A binder to YaaA, a bacterial S4 domain protein, had to reconcile two kinds of chemistry. The site placed nonpolar valine and cysteine side chains among glutamates and lysines. Covering nonpolar surface is generally favorable, but taking water away from a charged group is costly unless a polar partner replaces it. All effects on binding described here, like the structures behind them, were computed rather than measured.

The target sequence was: MKEQRIKIDTEFIKLDQLLKLSNQVSTGGEAKVCILSEEVKVNGEIETRRGKKIRSGDKVEINGELIVVE

The starting antibody Fv, numbered sequentially along each chain, was: VH: QVQLVQSGAEVKKPGSSVKVSCKASGGTFIMILASWVRQAPGQGLEYLGEVKMFTGAANYNKKFKGRVTITADKSTSTAYMELSSLRSEDTAVYYCARLHPPESRKRKPSAYWGQGTMVTVSS VL: DVVMTQSPLSLPVTLGQPASISCRSSQSLLDYYGDNLLNWFQQRPGQSPRRLIYKASKRDSGVPDRFSGSGSGTDFTLKISRVEAEDVGVYYCMQDYDEPLTFGQGTKLEIK

Co-folded model of the target and the binder:
Amino acid sequence: MKEQRIKIDTEFIKLDQLLKLSNQVSTGGEAKVCILSEEVKVNGEIETRRGKKIRSGDKVEINGELIVVE
Amino acid sequence: QVQLVQSGAEVKKPGSSVKVSCKASGGTFIMILASWVRQAPGQGLEYLGEVKMFTGAANYNKKFKGRVTITADKSTSTAYMELSSLRSEDTAVYYCARLHPPESRKRKPSAYWGQGTMVTVSS
Amino acid sequence: DVVMTQSPLSLPVTLGQPASISCRSSQSLLDYYGDNLLNWFQQRPGQSPRRLIYKASKRDSGVPDRFSGSGSGTDFTLKISRVEAEDVGVYYCMQDYDEPLTFGQGTKLEIK
């Protein structure tokens, strides 16, 4: 599985912002579409909340790619 | 019903190029990743690469690097695959597909492959 | 590249009898979560492929329960408990563990 590591210097990043930051989508609206369409997993579970808080140690999966948040 | 609909069959001469389209239509299916796979007559399946529809970012099988270009038009939900410097061994059915969709209650599995596009390369 | 090797390549089966297809990978397909990233596809004559099994053992939506997958690491098996006429076609394993995605050679299932 292709991995991308994203370092955050804040307590958390919102899921829709993470998808933009990781270049999985170009806009927040596109992130919303992916999240509401059940294309995104957080720590192995489908996530449908675009504002889900993602913290260091969390793993996000989209399109068979893994985003490791640091 | 969500469908992946591909452009029609093509007959090409060696040395030329072919561009095949794949349009997602119908239903609530959103094609966010499109993959391309080919199958020569009587042969198995071979992965060419994929594109993220929203960003246009593509990954290629290195076997075809330099000859394959995979692109996306997100405004029309259409992916394209272009193969250049065609040879007779490129004769195949070319499929677009979503090869590894996530678990979802919202999608039916049969919407994952296009109908295929026959590309024949002959002198 | 991960090499996927299927056996047998040709599988004649009597209607109503079980069938078994083997797939071996050149490296482990086990991911961080303990999931084996191995898929099985069916291609009926004249049709596009469809997915039957993902993560080695999970049936895709709409796939009859006579189809089952098993195995771990490098050795995987697709089983059909009772072959029906509509099961004729070619079966492919595919790994989505490492790029490029790779398929086995295919197993042609026929009714004898």

In the starting model, heavy-chain Ile30, Ile32 and Phe54 covered target Val25, Val33 and Cys34, while basic heavy-chain residues paired with nearby glutamates. The light chain made little contact. Each trial altered the current lead, initially this design, and was judged against it.

Trial 1 changed heavy-chain arginine 107 to glycine and light-chain tyrosine 33 to phenylalanine, and ranked far lower. Arg107, in CDR-H3, had formed a salt bridge with target Glu39 and a hydrogen bond to the backbone of target Ser37, whereas Tyr33, in CDR-L1, only grazed the surface. The variant could not be placed reliably. Loss of the arginine's bonds was a plausible cause, although the changes were not separated.

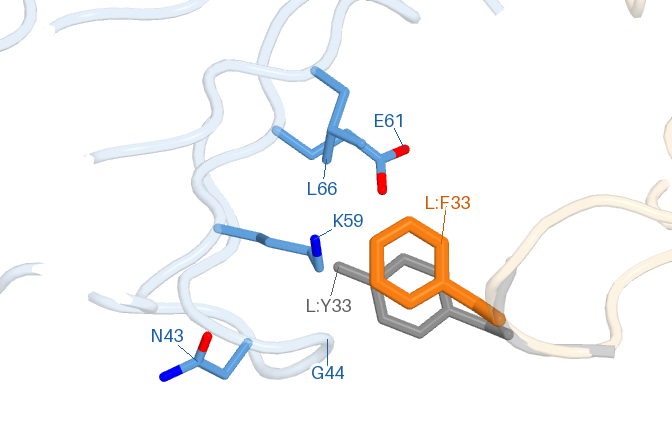
Light-chain tyrosine 33 to phenylalanine, overlaid on the earlier pose near target Asn43, Gly44 and Lys59, with the old side chain gray, the new one orange and target residues blue. The close-ups each come from a single predicted structure, whose polar contacts are dashed; only those that persist from model to model count as bonds in the text.

In trial 2, changing heavy-chain phenylalanine 54 to leucine and serine 104 to aspartate was predicted to weaken binding greatly. Phe54, in CDR-H2, had rested against target Val25, Glu30 and Cys34, and Ser104, in CDR-H3, had hydrogen-bonded to target Glu38. No dependable pose emerged. Leucine may have covered less surface, and aspartate may have repelled the glutamate.

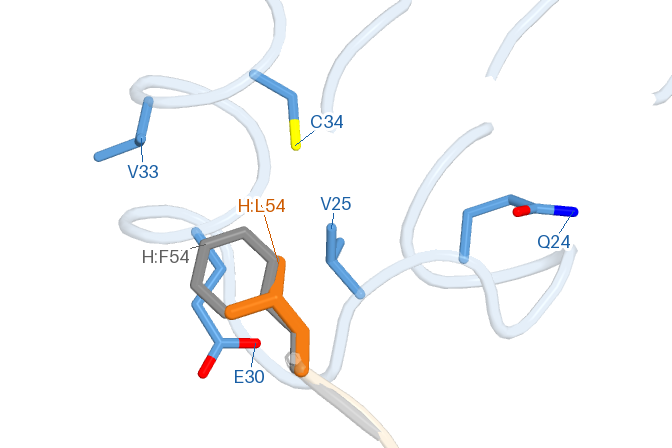
Heavy-chain phenylalanine 54 to leucine, overlaid on the earlier pose near target Val25, Glu30 and Cys34.

Heavy-chain isoleucine 32 to histidine ranked lower in trial 3. This CDR-H1 residue kept its contacts with target Cys34 and Glu39 and gained a hydrogen bond to the latter, but lost target Ile62 and Asn63. A polar ring apparently suited this partly nonpolar spot less well, despite new contacts elsewhere.

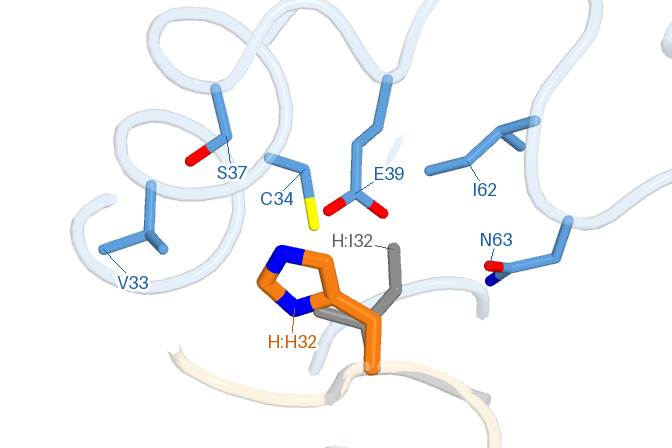
Heavy-chain isoleucine 32 to histidine, beside target Cys34, Glu39, Ile62 and Asn63.

The variant in trial 4, heavy-chain lysine 52 to asparagine, was predicted to bind far more weakly. Lys52 had reached from CDR-H2 to form a salt bridge with target Glu65. Shorter, neutral asparagine probably could not replace that pairing, and the antibody's placement became uncertain.

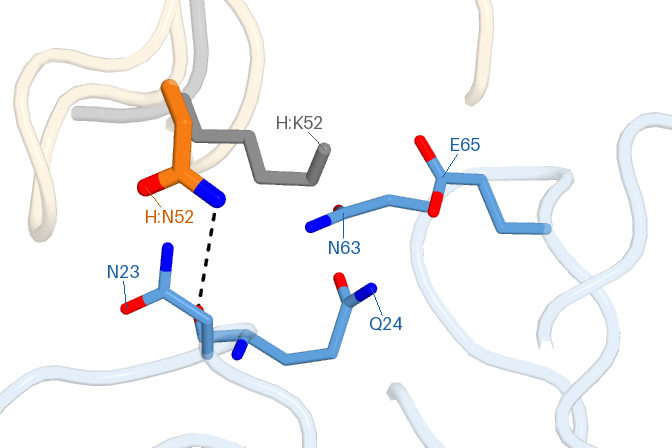
Heavy-chain lysine 52 to asparagine, near target Gln24, Asn63 and Glu65.

Trial 5, heavy-chain serine 104 to histidine, left the ranking essentially unchanged. Histidine preserved the hydrogen bond to target Glu38, packed against that residue and bonded to the backbone of target Ser37. The added contacts may only have repaid the cost of immobilizing a larger polar group, and serine was retained.

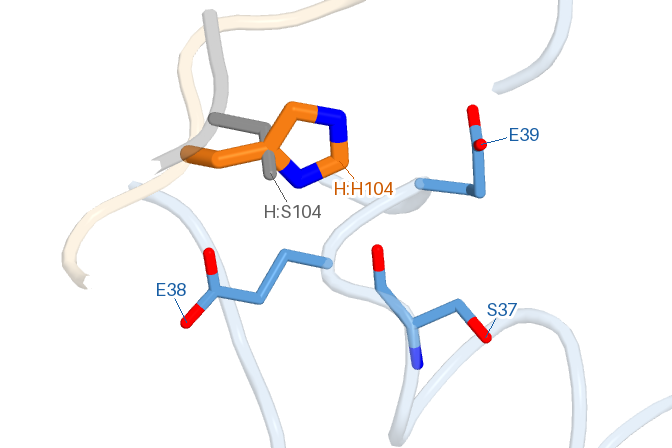
Heavy-chain serine 104 to histidine, beside target Ser37, Glu38 and Glu39.

Trial 6 combined heavy-chain phenylalanine 54 to lysine with heavy-chain asparagine 59 to glutamate, and ranked far lower. Asn59, in CDR-H2, had hydrogen-bonded to target Lys2, which glutamate could in principle complement. Lys54, however, brought a charge where a ring had covered target Val25 and Cys34. That seemed the likelier problem, but no reliable structure was available to support it.

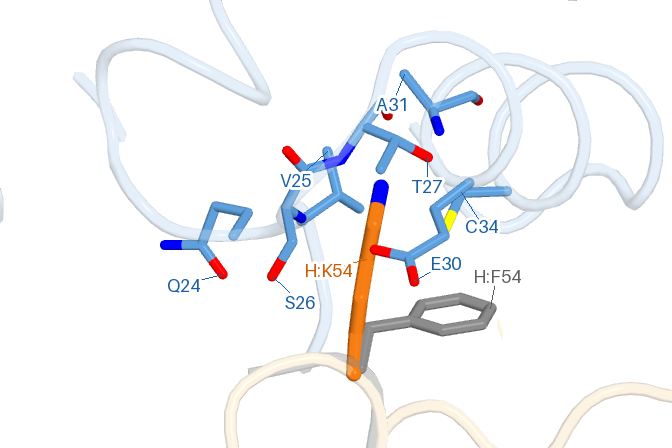
Heavy-chain phenylalanine 54 to lysine, overlaid on the earlier pose near target Val25, Glu30 and Cys34.

Changing heavy-chain arginine 98 to asparagine and arginine 105 to glutamate, in trial 7, was predicted to weaken binding sharply. Arg98 had formed a salt bridge with target Glu39, while Arg105 had brushed target Glu38. The new pose was uncertain, but together the changes made CDR-H3 much less positive opposite an acidic patch, a probable mismatch.

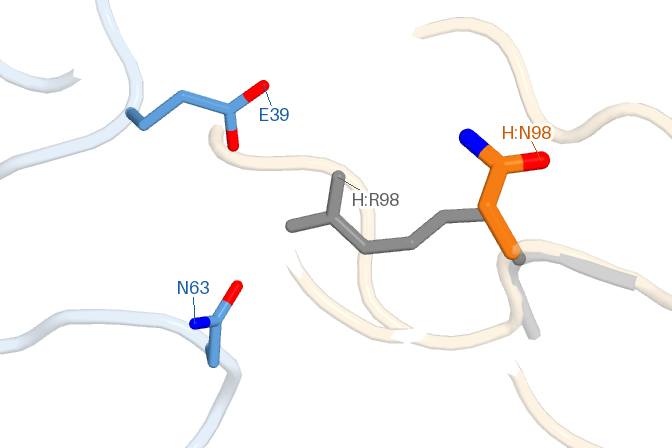
Heavy-chain arginine 98 to asparagine, overlaid on the earlier pose near target Glu39 and Asn63.

Trial 8 changed only heavy-chain phenylalanine 54 to methionine, and ranked far lower, with no trustworthy pose. Because methionine is nonpolar but flexible, the result suggested that the surface around target Val25 and Cys34 favored the broad, rigid shape of a ring as well as its hydrophobicity.

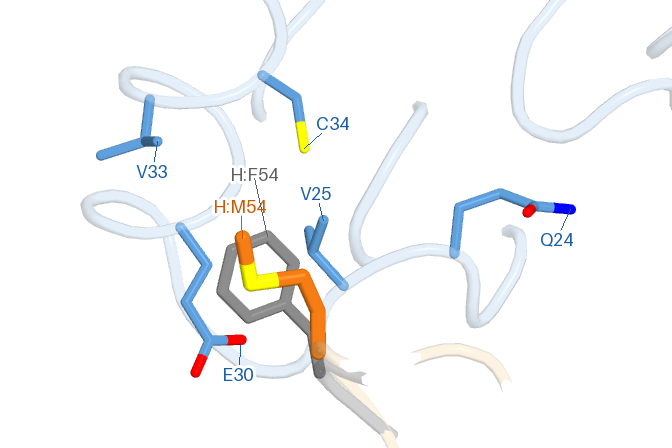
Heavy-chain phenylalanine 54 to methionine, near target Val25, Val33 and Cys34.

In trial 9, heavy-chain arginine 105 to serine together with light-chain tyrosine 97 to arginine was predicted to strengthen binding. Ser105 made no lasting contact, and Arg97, in CDR-L3, kept the backbone-to-backbone hydrogen bond with target Met1. Neither explained the gain directly, although a new salt bridge between heavy-chain Glu103 and target Lys41 may have contributed. Both changes entered the current lead.

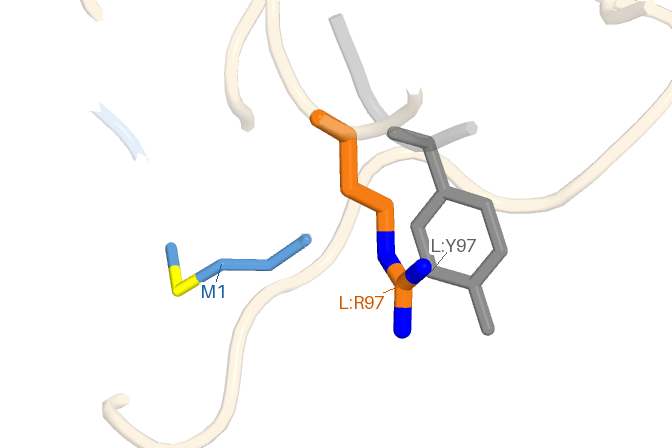
Light-chain tyrosine 97 to arginine, beside target Met1.

Heavy-chain phenylalanine 54 to serine ranked far lower in trial 10. In the current lead, the ring lay against Glu30, Val33 and Cys34 on the target helix. Serine gave up these contacts, instead touching target Val25 and hydrogen-bonding to the backbone of target Gln24 and Ser26. Polar bonds to the loop apparently could not compensate for uncovering the helix.

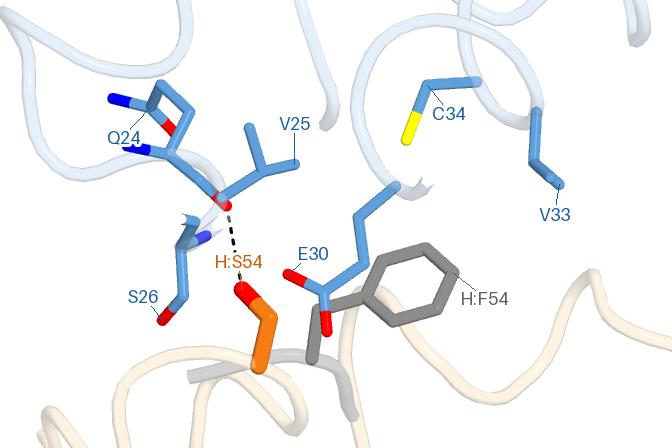
Heavy-chain phenylalanine 54 to serine, near target Gln24, Ser26, Val33 and Cys34.

Trial 11, heavy-chain histidine 100 to threonine, was predicted to weaken binding. Both side chains at this CDR-H3 position packed against target Asn63, so the contacts did not explain the difference.

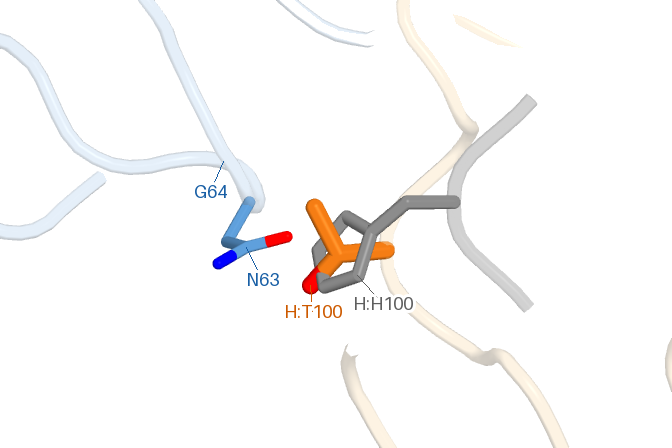
Heavy-chain histidine 100 to threonine, beside target Asn63 and Gly64.

Trial 12 changed heavy-chain leucine 33 to valine and light-chain tyrosine 32 to leucine, and ranked about level with the current lead. Heavy-chain Val33 still met target Asn63. Light-chain Leu32 touched target Glu3 in place of Lys59 and Leu66, and its neighbor Tyr33 lost target Asn43 and Gly44. CDR-L1 seemed to tolerate some rearrangement, but neither change was kept.

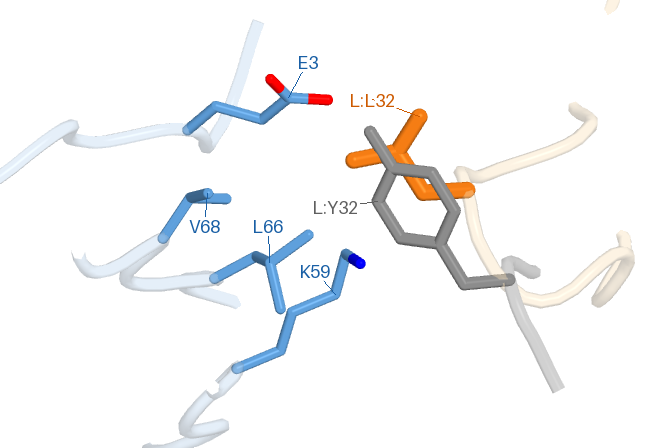
Light-chain tyrosine 32 to leucine, near target Glu3, Lys59 and Leu66.

With light-chain aspartate 31 to tyrosine and glutamate 99 to tyrosine, the variant in trial 13 was predicted to bind more tightly. Asp31, in CDR-L1, had sat near the like charge of target Glu61, and Glu99, in CDR-L3, had lacked a steady partner. The tyrosines packed against target Met1 and Lys2, respectively. Relief of repulsion and added packing could both have helped, and the pair was carried forward.

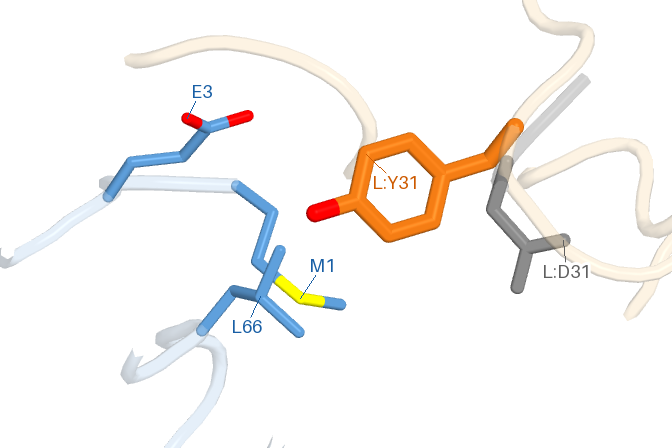
Light-chain aspartate 31 to tyrosine, near target Met1, Glu3 and Leu66.

Trial 14 paired heavy-chain arginine 107 to lysine with light-chain lysine 55 to tryptophan, and ranked lower. Lys107 kept the charge but lost the salt bridge to target Glu39, perhaps for want of arginine's reach and forked tip. Trp55, in CDR-L2, removed a positive charge near target Lys41 but scarcely met that residue. Either change could have been responsible.

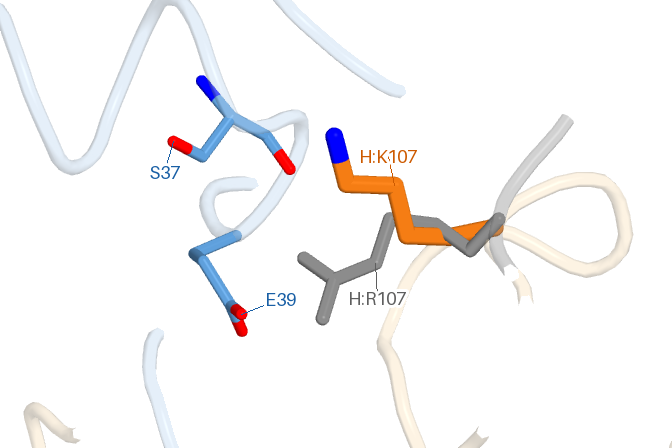
Heavy-chain arginine 107 to lysine, near target Ser37 and Glu39.

Returning heavy-chain serine 105 to arginine, in trial 15, was predicted to strengthen binding, and the change joined the current lead. Where serine had no stable contact, arginine lay against target Ile46 and made a backbone hydrogen bond to target Glu38. Heavy-chain Ile32 also met target Ile62, and light-chain Tyr31 bonded to target Glu3. The long side chain apparently supplied useful packing, which hinted that the gain in trial 9 had come from light-chain Arg97, though the surrounding sequence differed.

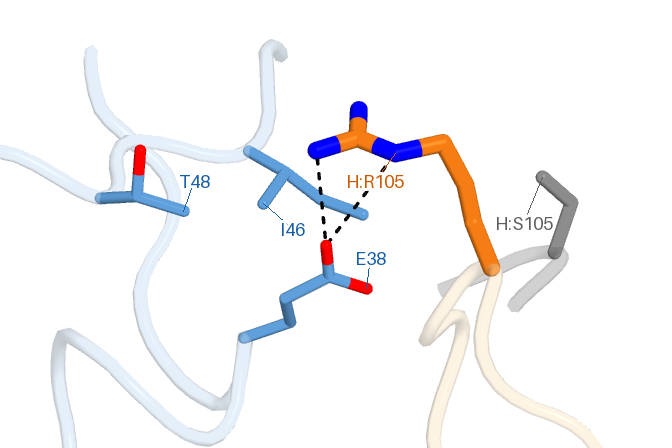
Heavy-chain serine 105 to arginine, near target Glu38, Ile46 and Thr48.

Trial 16, heavy-chain phenylalanine 54 to methionine with light-chain tyrosine 33 to phenylalanine, ranked far lower. Met54 retained most of the ring's contacts but lost target Val33, while Phe33 kept target Asn43 and Gly44 and added Lys59. Methionine was the stronger suspect, since it had fared badly alone in trial 8.

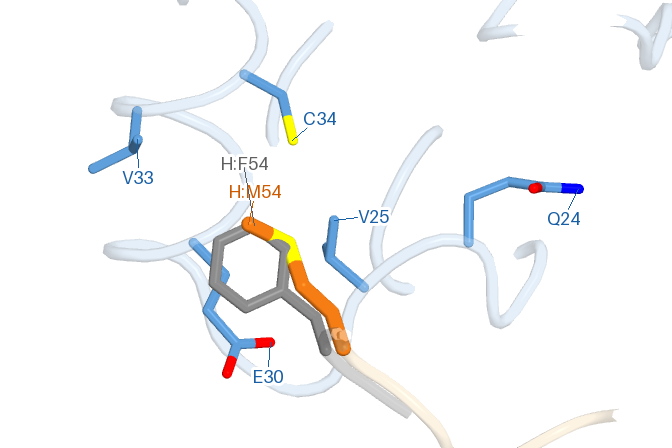
Heavy-chain phenylalanine 54 to methionine, beside target Val25, Glu30, Val33 and Cys34.

Predicted binding hardly moved in trial 17, which changed heavy-chain isoleucine 32 to phenylalanine. The ring kept target Cys34 and Glu39 and exchanged Ile62 for Val33 and Ser37, while heavy-chain Phe54 lost its backbone bond to target Ser26. Set beside the histidine result, this suggested that nonpolar character mattered more here than shape. Isoleucine stayed.

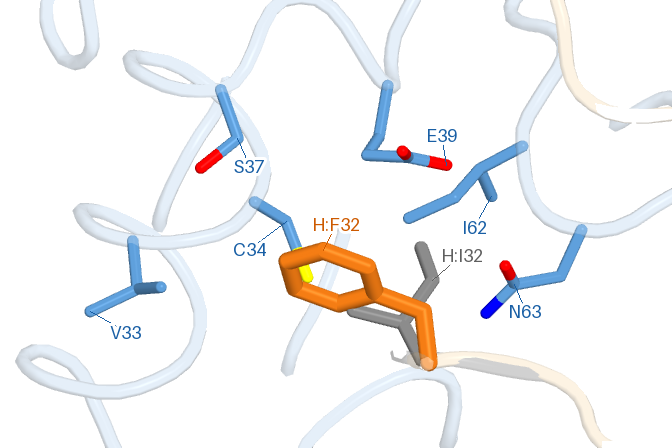
Heavy-chain isoleucine 32 to phenylalanine, near target Val33, Cys34, Ser37 and Glu39.

Trial 18 changed heavy-chain arginine 98 to tyrosine and light-chain tyrosine 99 to leucine, and ranked about the same. Tyr98 replaced the salt bridge to target Glu39 with a hydrogen bond and packing, so a neutral donor of sufficient reach appeared adequate. Leu99 held target Lys2 but lost Met1. Neither change was adopted.

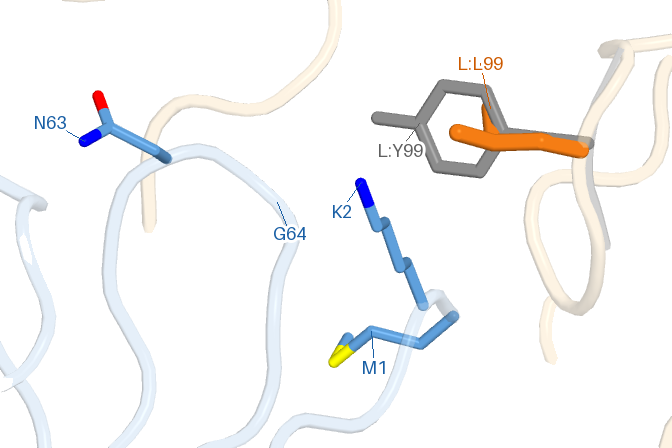
Light-chain tyrosine 99 to leucine, beside target Met1 and Lys2.

The best design overall came from trial 15 and ranked far higher than the start, with a confidently modelled interface. It differed from the start only at light-chain Tyr31, Arg97 and Tyr99.

Its sequence was: VH: QVQLVQSGAEVKKPGSSVKVSCKASGGTFIMILASWVRQAPGQGLEYLGEVKMFTGAANYNKKFKGRVTITADKSTSTAYMELSSLRSEDTAVYYCARLHPPESRKRKPSAYWGQGTMVTVSS VL: DVVMTQSPLSLPVTLGQPASISCRSSQSLLYYYGDNLLNWFQQRPGQSPRRLIYKASKRDSGVPDRFSGSGSGTDFTLKISRVEAEDVGVYYCMQDRDYPLTFGQGTKLEIK

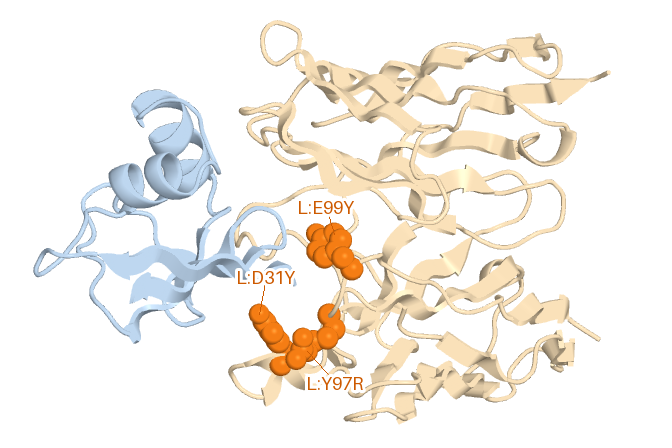
The final complex, with the target pale blue, the binder pale orange and side chains that differ from the start as orange spheres.

Taken together, the predictions favored a nonpolar heavy-chain core over the target helix, with phenylalanine at position 54 and isoleucine or phenylalanine at 32. Around it, they favored long heavy-chain partners for the target's glutamates: Lys52 for Glu65, Arg105 for Glu38, and arginine or tyrosine at 98 for Glu39. Heavy-chain His100 was preferred to threonine. Arg107 in the same loop also seemed worth keeping, although it was never changed alone and was not among the final contacts. On the light chain, the predictions favored bulky, uncharged residues at 31 and 99, and probably arginine at 97, against the target's amino terminus. They disfavored giving up the heavy-chain Phe54 ring, shortening the partners of the glutamates, placing acids near acids, and trading nonpolar packing for extra hydrogen bonds.